Editing a minibinder against NADH-quinone oxidoreductase

The target was NADH-quinone oxidoreductase from Candidatus Rokubacteria bacterium.

Target sequence: MTAADARARIQERFGMNAIADGGLAVTLPRERWQEFGRFAREELGCRYFNWLSAVDWKDQGLEVLCRVENLDAALVLTMRTRLAAGETACPTLTALYRGADWMERECYDMFGVVFEGHPDLRRILLSEDWEGYPLRKDYAVDTPFAPYR

Starting binder sequence: QEYSEDDEKEERKIIRLAIKILIKINYGEATKKEIYEVLKLLQEYAKNGNYFIAHLLLTRIIIYYRLIYQ

Co-folded model of the target and the binder:
């Protein structure tokens, strides 16, 4: 399966235009996150889980990103979803990719993204009594926790 | 297994160091030199401390740098 074939299948099944980005990239509404993840894994052959991460775009909301690959076809796919401003919930990918478990926990720990359906969503780097989410843009770098300086 | 008090103190120091550089990356204020120094410390910690925590932090720093500085 070529990148062009995968792009055509994405357009046909989801009505979405994947763009070239060192592979393919597609932006999804969060309501289709799991559905697309299953399609990517089972129909595009993207069974290799590379990573999951997030970015805080301030007033434009949090973004969740996931990179999966079809190693046999050398197909790289980045799934992106922008959460609405103030929204923190994203469906879990742990039922599709075991590798998502700890990276979703890490995003929860750093950004406060709540992965709905995650089997054990709790902090993995910081203690449970840590106040706030350090990689959010509204995190008070200068005052809330003296030890992290 | 159970960590000693000293092992827990060292792990917290490594985590805090990594978070500090991630915050600097978040604001575009981290230099390549600063990032490399932290990655080096995490590589040493992977050898002699909690490999899993070190690997998670290394992965986060590398990916986050690419996402922010791209």
């Amino acid at each position: 399966m070529t990148a062009a074939d995968a792009r055509a299948r994405i357009q046909e099944r989801f009505g979405m235009n994947a763009i070239a980005d060192g592979g393919l990239a597609v932006t999804l509404p969060r309501e289709r996150w799991q559905e697309f993840g299953r399609f990517a894994r089972e129909e595009l052959g993207c069974r290799y889980f590379n990573w999951l991460s997030a970015v805080d775009w301030k007033d434009q909301g949090l973004e969740v990103l996931c990179r999966v690959e079809n190693l046999d076809a050398a197909l790289v796919l980045t799934m992106r979803t922008r959460l609405a401003a103030g929204e923190t919930a994203c469906p879990t990918l742990t039922a599709l990719y075991r590798g998502a478990d700890w990276m979703e926990r890490e995003c929860y720990d750093m950004f406060g993204v709540v992965f709905e359906g995650h089997p054990d969503l709790r902090r993995i780097l910081l203690s449970e009594d840590w106040e706030g989410y350090p990689l959010r843009k509204d995190y008070a770098v200068d005052t809330p926790f003296a030890p992290y300086r | 297994q159970e960590y000693s008090e000293d092992d827990e103190k060292e792990e917290r120091k490594i985590i805090r160091l990594a978070i500090k550089i991630l915050i600097k990356i978040n604001y575009g204020e981290a230099t390549k030199k600063e990032i490399y120094e932290v990655l080096k410390l995490l590589q040493e910690y992977a050898k002699n401390g909690n490999y899993f925590i070190a690997h998670l932090l290394l992965t986060r720093i590398i990916i986050y740098y690419r996402l922010i500085y791209q």

Nothing was measured in an assay; every structure and every effect on binding was predicted by a model.

1. The first variant changed the binder's N to V at position 26, F to M at 52 and L to R at 56, and showed greatly reduced predicted binding. The model could not place it reliably. Binder N26 had hydrogen-bonded to the backbone of target L135, which valine's side chain cannot do, while binder F52 had rested on target W102 and binder L56 on target E106 and I124. No single edit could be blamed, and the starting design remained the baseline.

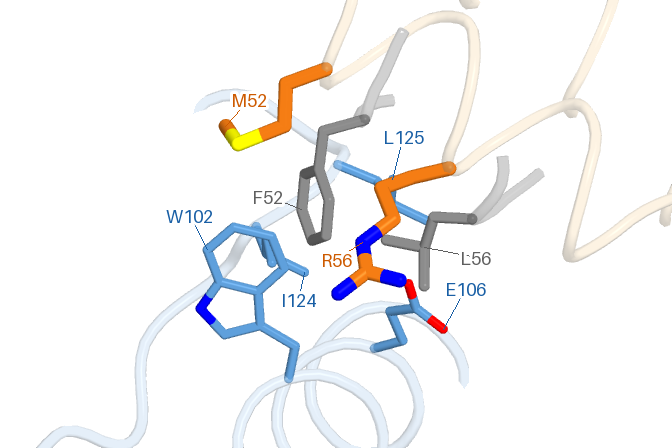
L to R at 56 and F to M at 52, with old side chains gray, new ones orange, and target residues including W102, E106 and I124 blue. These views use one predicted model apiece and draw its polar contacts as dashes; only those that persist from model to model count as bonds in the text.

2. With I to Y at position 23, I to L at 53 and L to F at 57, the prediction against the baseline was far worse, and no dependable complex emerged. Binder I53 and L57 had both packed against target L125, whereas binder I23 had only grazed the target loop around P134. Larger rings or altered branching may have spoiled the fit.

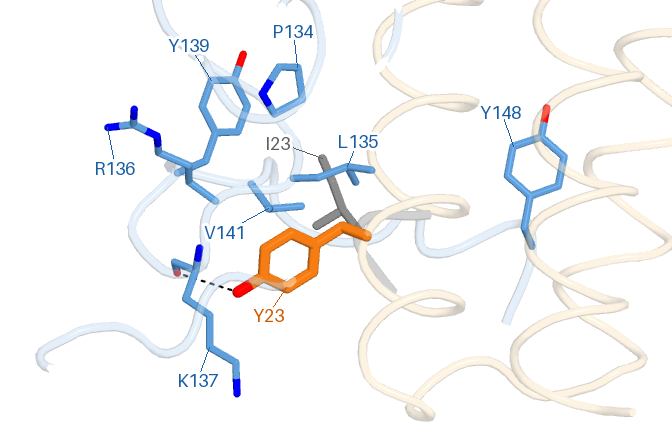
I to Y at 23, with target P134, L135, Y139 and V141.

3. Upon changing R to W at position 16, L to Y at 56 and Y to W at 64, the complex was predicted to form far less readily, and its geometry became uncertain. Binder R16 had lain against target Y148, binder L56 against target E106 and I124, and binder Y64 against target F111 and L135. All three replacements were bulky aromatics, so crowding was a plausible cause.

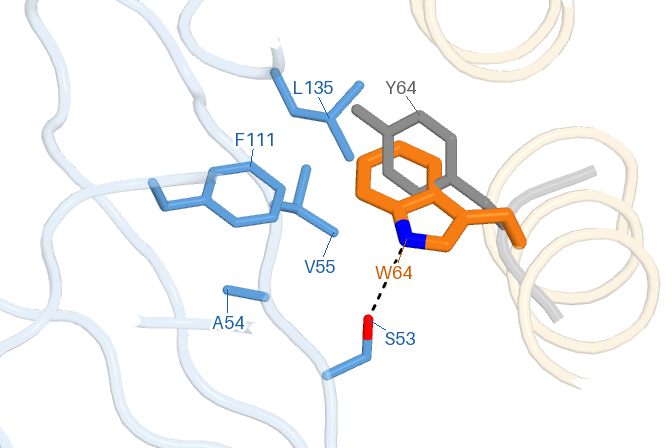
Y to W at 64, with target V55, F111 and L135.

4. Edited by E to Y at position 11, R to G at 16 and R to Y at 66, the binder was expected to bind more strongly. Binder Y11 made a hydrogen bond to the backbone of target L125, where glutamate had made no lasting contact. Binder G16 gave up the packing on target Y148 and only brushed target F145. Binder Y66 had no steady partner, but that edit removed a positive charge near target R67, probably easing repulsion. All three edits entered the baseline, their separate contributions unknown.

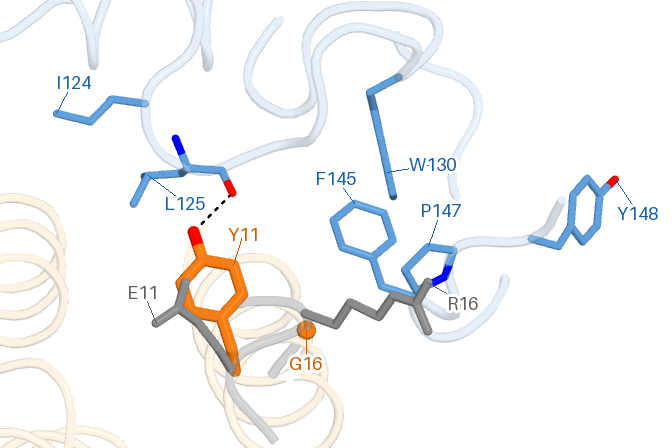
R to G at 16 and E to Y at 11, with target L125, F145 and Y148.

5. The model indicated that R to N at position 60 weakened the interface. Binder R60, on helix 3, had formed a salt bridge with target E106 and a hydrogen bond to target S53. The shorter, neutral asparagine hydrogen-bonded to E106 but lost the salt bridge and the bond to S53. Binder Y11 and I53 also lost their contacts with target L125. This lone edit suggested that the site favored arginine's reach and charge, and R60 stayed.

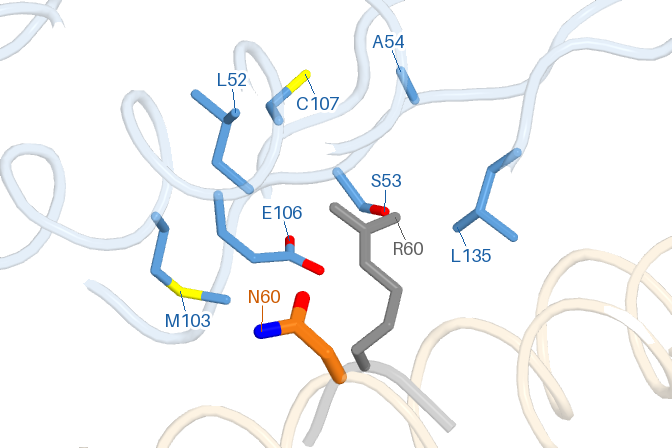
R to N at 60, with target S53 and E106.

6. The variant with I to S at position 19, N to Q at 26 and I to M at 63 showed sharply reduced predicted binding and could not be positioned with confidence. Binder I19 had packed against target M110, P134 and F145, a nonpolar patch that small, polar serine would probably cover poorly. The other edits may have disturbed binder N26's hydrogen bond to target L135 and binder I63's contact with target W51.

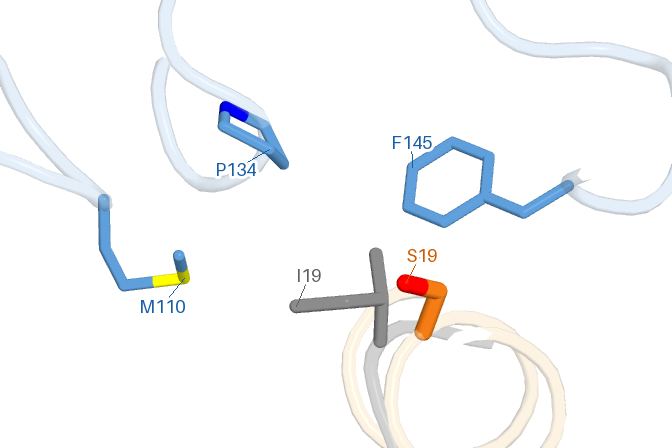
I to S at 19, with the variant overlaid on the earlier design's pose beside target M110, P134 and F145.

7. Compared with the baseline, Y to Q at position 64 was predicted to be better. Binder Y64 had packed against target F111, whereas glutamine only skimmed target S53, A54, F111 and L135. Elsewhere, binder F52 gained a contact with target I124. The contacts did not clearly explain the improvement; perhaps tyrosine's rigid ring held its hydroxyl where there was little room for it. Q64 was carried forward.

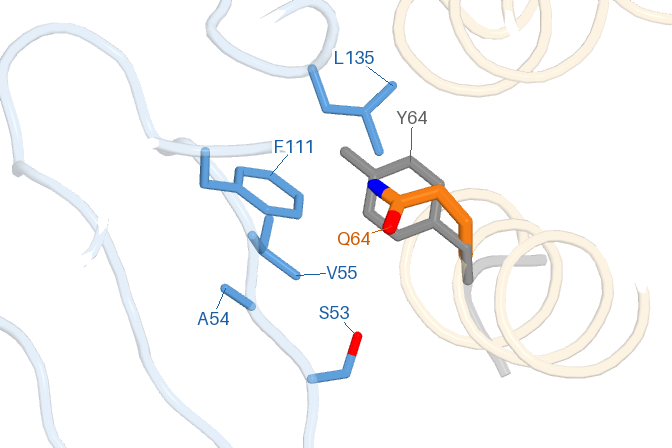
Y to Q at 64, with target S53, A54, F111 and L135.

8. After Y to S at position 11, L to F at 22 and Y to F at 27, the modelled complex formed less readily. Replacing the binder's two tyrosines removed hydrogen bonds to the target backbone, from position 11 to L125 and from position 27 to K137. Binder F22 kept the contact with target L135 and added target M110, but the extra packing apparently did not compensate. The baseline was unchanged.

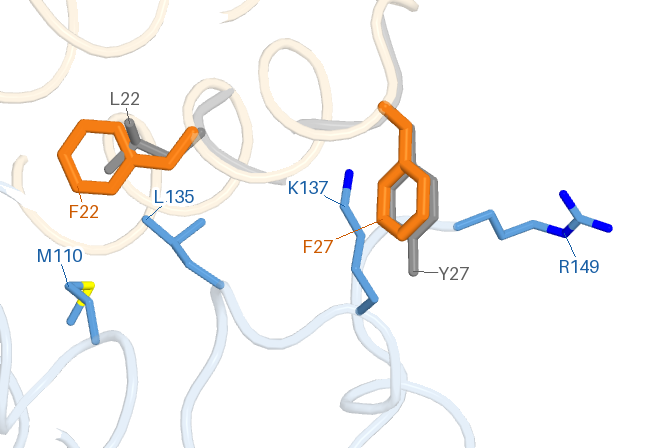
L to F at 22 and Y to F at 27, with target M110, L135 and K137.

9. Given F to L at position 52, L to A at 56 and R to H at 60, the binder was expected to bind less strongly. Binder L52 and A56 both touched target W102, but these positions no longer covered target I124 and L125. Binder H60 hydrogen-bonded to target E106 without arginine's salt bridge or its bond to target S53. New hydrogen bonds from binder N26 and Q64 seemed insufficient to offset the losses, and the edits were dropped.

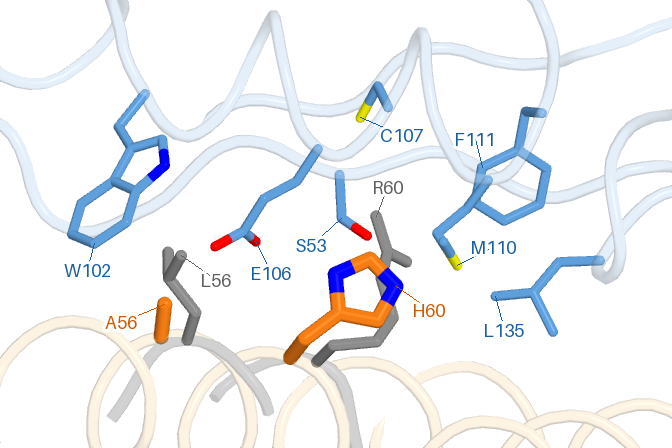
R to H at 60 and L to A at 56, with target S53, W102 and E106.

10. According to the model, Y to H at position 11, Q to F at 64 and L to Y at 67 greatly strengthened the interface. Binder F64 settled against target V55, F111 and L135, a nonpolar group that plausibly suited a ring without a hydroxyl. Binder Y67 exchanged leucine's contacts with target V55 and L65 for packing on target W51 and D21, plus a hydrogen bond to D21. Binder H11 lost the bond to target L125. The binder also shifted, bringing its L56, T59 and I63 against target M103, W51 and S53, respectively, while giving up some loop contacts. The gain belonged to the combination, which became the baseline.

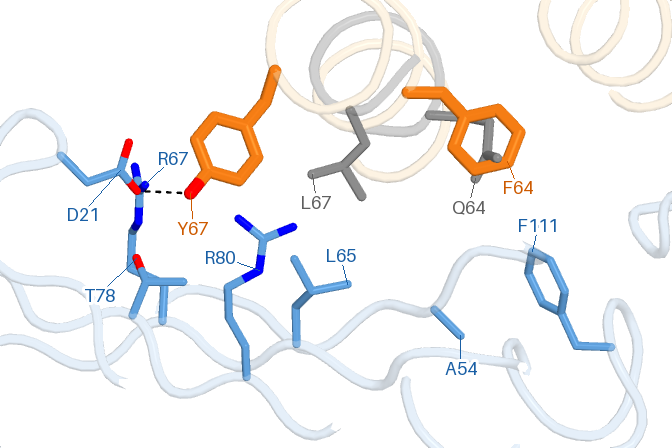
L to Y at 67 and Q to F at 64, with target D21, L65 and F111.

11. The variant carrying L to V at position 22, I to W at 23 and I to M at 63 showed much weaker predicted binding. Binder V22 and M63 kept their predecessors' partners, and binder W23 packed on target P134 and F145, where isoleucine had made only glancing loop contacts. However, binder N26 lost its hydrogen bond to target L135, binder F64 its packing there, and binder I19 its contact with target L126. The large tryptophan may have pushed neighboring contacts apart.

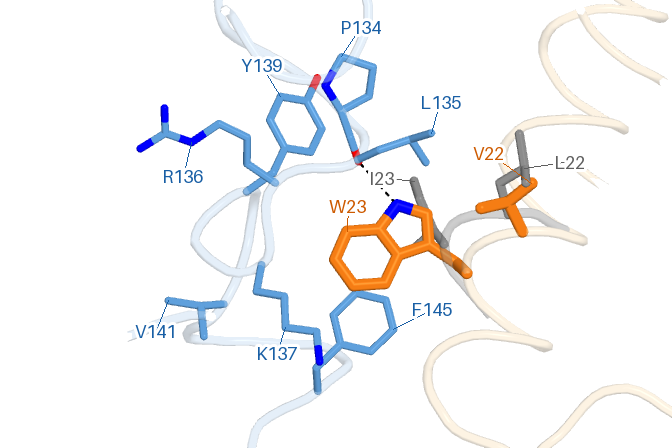
I to W at 23 and L to V at 22, with target P134, L135 and F145.

12. Set against the baseline, N to K at position 26, R to L at 60 and F to Q at 64 gave a worse prediction. Binder K26 hydrogen-bonded to the target backbone at P134 and R136 instead of L135. Binder L60 still touched target E106 but could not form a salt bridge. Binder Q64 traded nonpolar packing for a bond to the backbone of target A54, and binder Y67 stopped packing on target D21 and W51. The new hydrogen bonds apparently did not repay these losses.

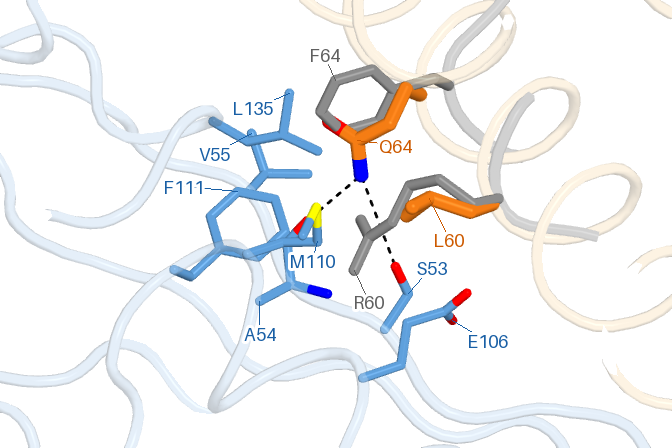
R to L at 60 and F to Q at 64, with target A54, E106 and F111.

13. Upon changing R to E at position 12, I to V at 15 and N to K at 26, the complex was predicted to form much less readily. Binder E12 lost arginine's contact with target Y148, although binder V15 still met target L125 and binder K26 bonded to the backbone of target L135 and R136. Farther away, binder H11 gained a bond to target L125, but binder F64 left target V55 and binder Y69 lost its bond to target K137. These mixed changes only partly explained so large a decline.

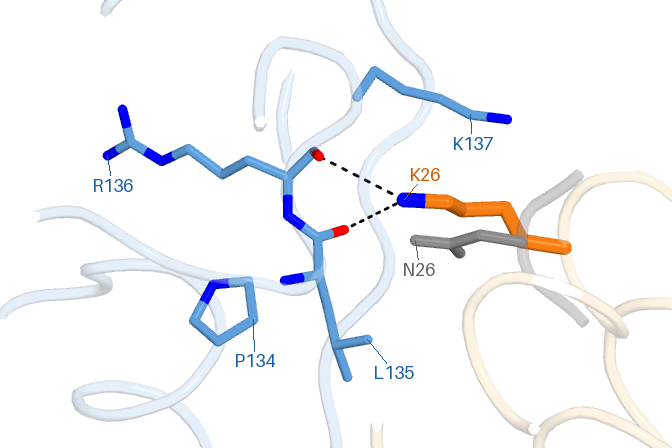
N to K at 26, with target L135, R136 and K137.

14. With I to V at position 19, I to L at 63 and F to Y at 64, the binder was expected to bind far less strongly, and no reliable arrangement was found. Binder I19 had covered target M110, L126 and P134, and binder I63 target W51 and S53. Restoring a hydroxyl at binder position 64, beside target V55, F111 and L135, may have hurt, consistent with trial 7, but the other two edits could also have been responsible.

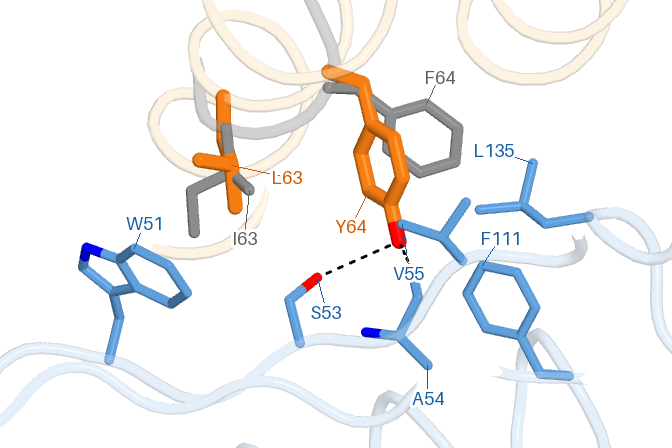
F to Y at 64 and I to L at 63, with target W51, V55, F111 and L135.

15. In the model, R to E at position 12 alone weakened the interface. Binder R12 had packed against target Y148, which glutamate scarcely reached, although binder K20 now contacted that residue. An aromatic face generally suits arginine's flat, positive group better than a carboxylate, which may explain the result. This edit probably accounted for part of the decline in trial 13.

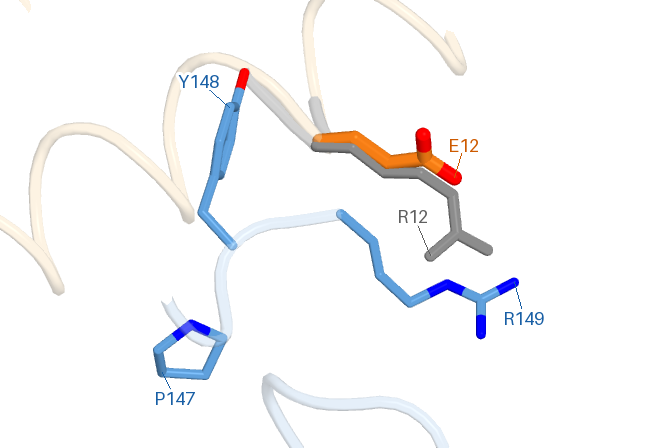
R to E at 12, with target P147, Y148 and R149.

16. The variant with H to F at position 55 showed greatly reduced predicted binding. Binder F55 packed against target M103, which histidine had only brushed. Yet binder Y67 lost its hydrogen bond and packing with target D21 and met target R67 instead, while binder Y69 left target V55. The added local contact may have displaced the end of helix 3, and the edit was not kept.

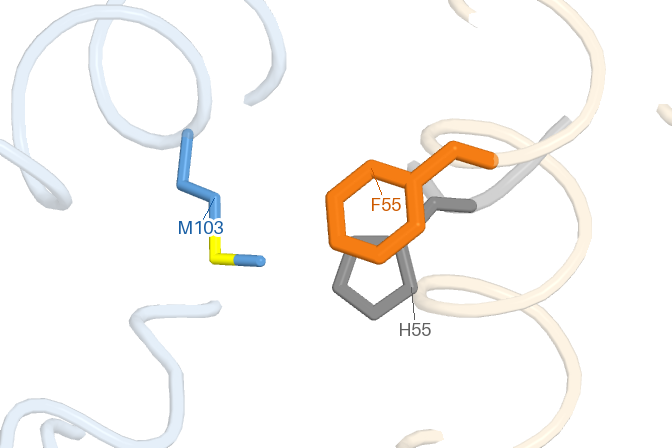
H to F at 55, with target M103.

The best design overall came from trial 10. It was predicted to be far better than the start, with a confidently modelled interface. Its net edits were E to H at position 11, R to G at 16, Y to F at 64, R to Y at 66 and L to Y at 67.

Final binder sequence: QEYSEDDEKEHRKIIGLAIKILIKINYGEATKKEIYEVLKLLQEYAKNGNYFIAHLLLTRIIIFYYYIYQ

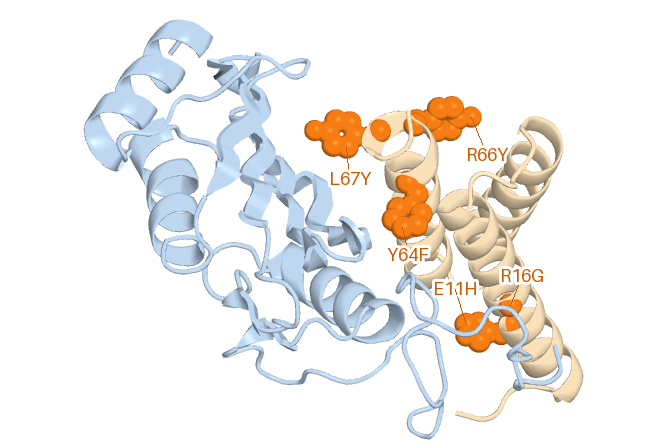
The final complex, with the target pale blue, the binder pale orange and side chains that differ from the start shown as orange spheres.

On binder helix 3, the predictions favored a long, positive R60 reaching target E106 and S53, surrounded by nonpolar packing. Binder F52, I53, L56 and L57 covered target W102, I124 and L125, and binder I63 met target W51. The favored combination also placed a plain aromatic ring at binder position 64, against target V55, F111 and L135, and a hydrogen-bonding tyrosine at binder position 67, beside target D21.

On helix 1, the predictions favored binder R12 against target Y148, aliphatic binder I15, I19 and L22 along target L125, M110 and L135, and polar binder N26 and Y27 bonding to the target backbone, though most of this evidence came from combined edits. Single edits argued against glutamate at binder position 12, phenylalanine at 55, asparagine at 60 and tyrosine at 64. More tentatively, the predictions favored avoiding bulky rings at binder position 23 and a positive charge at binder position 66, near target R67.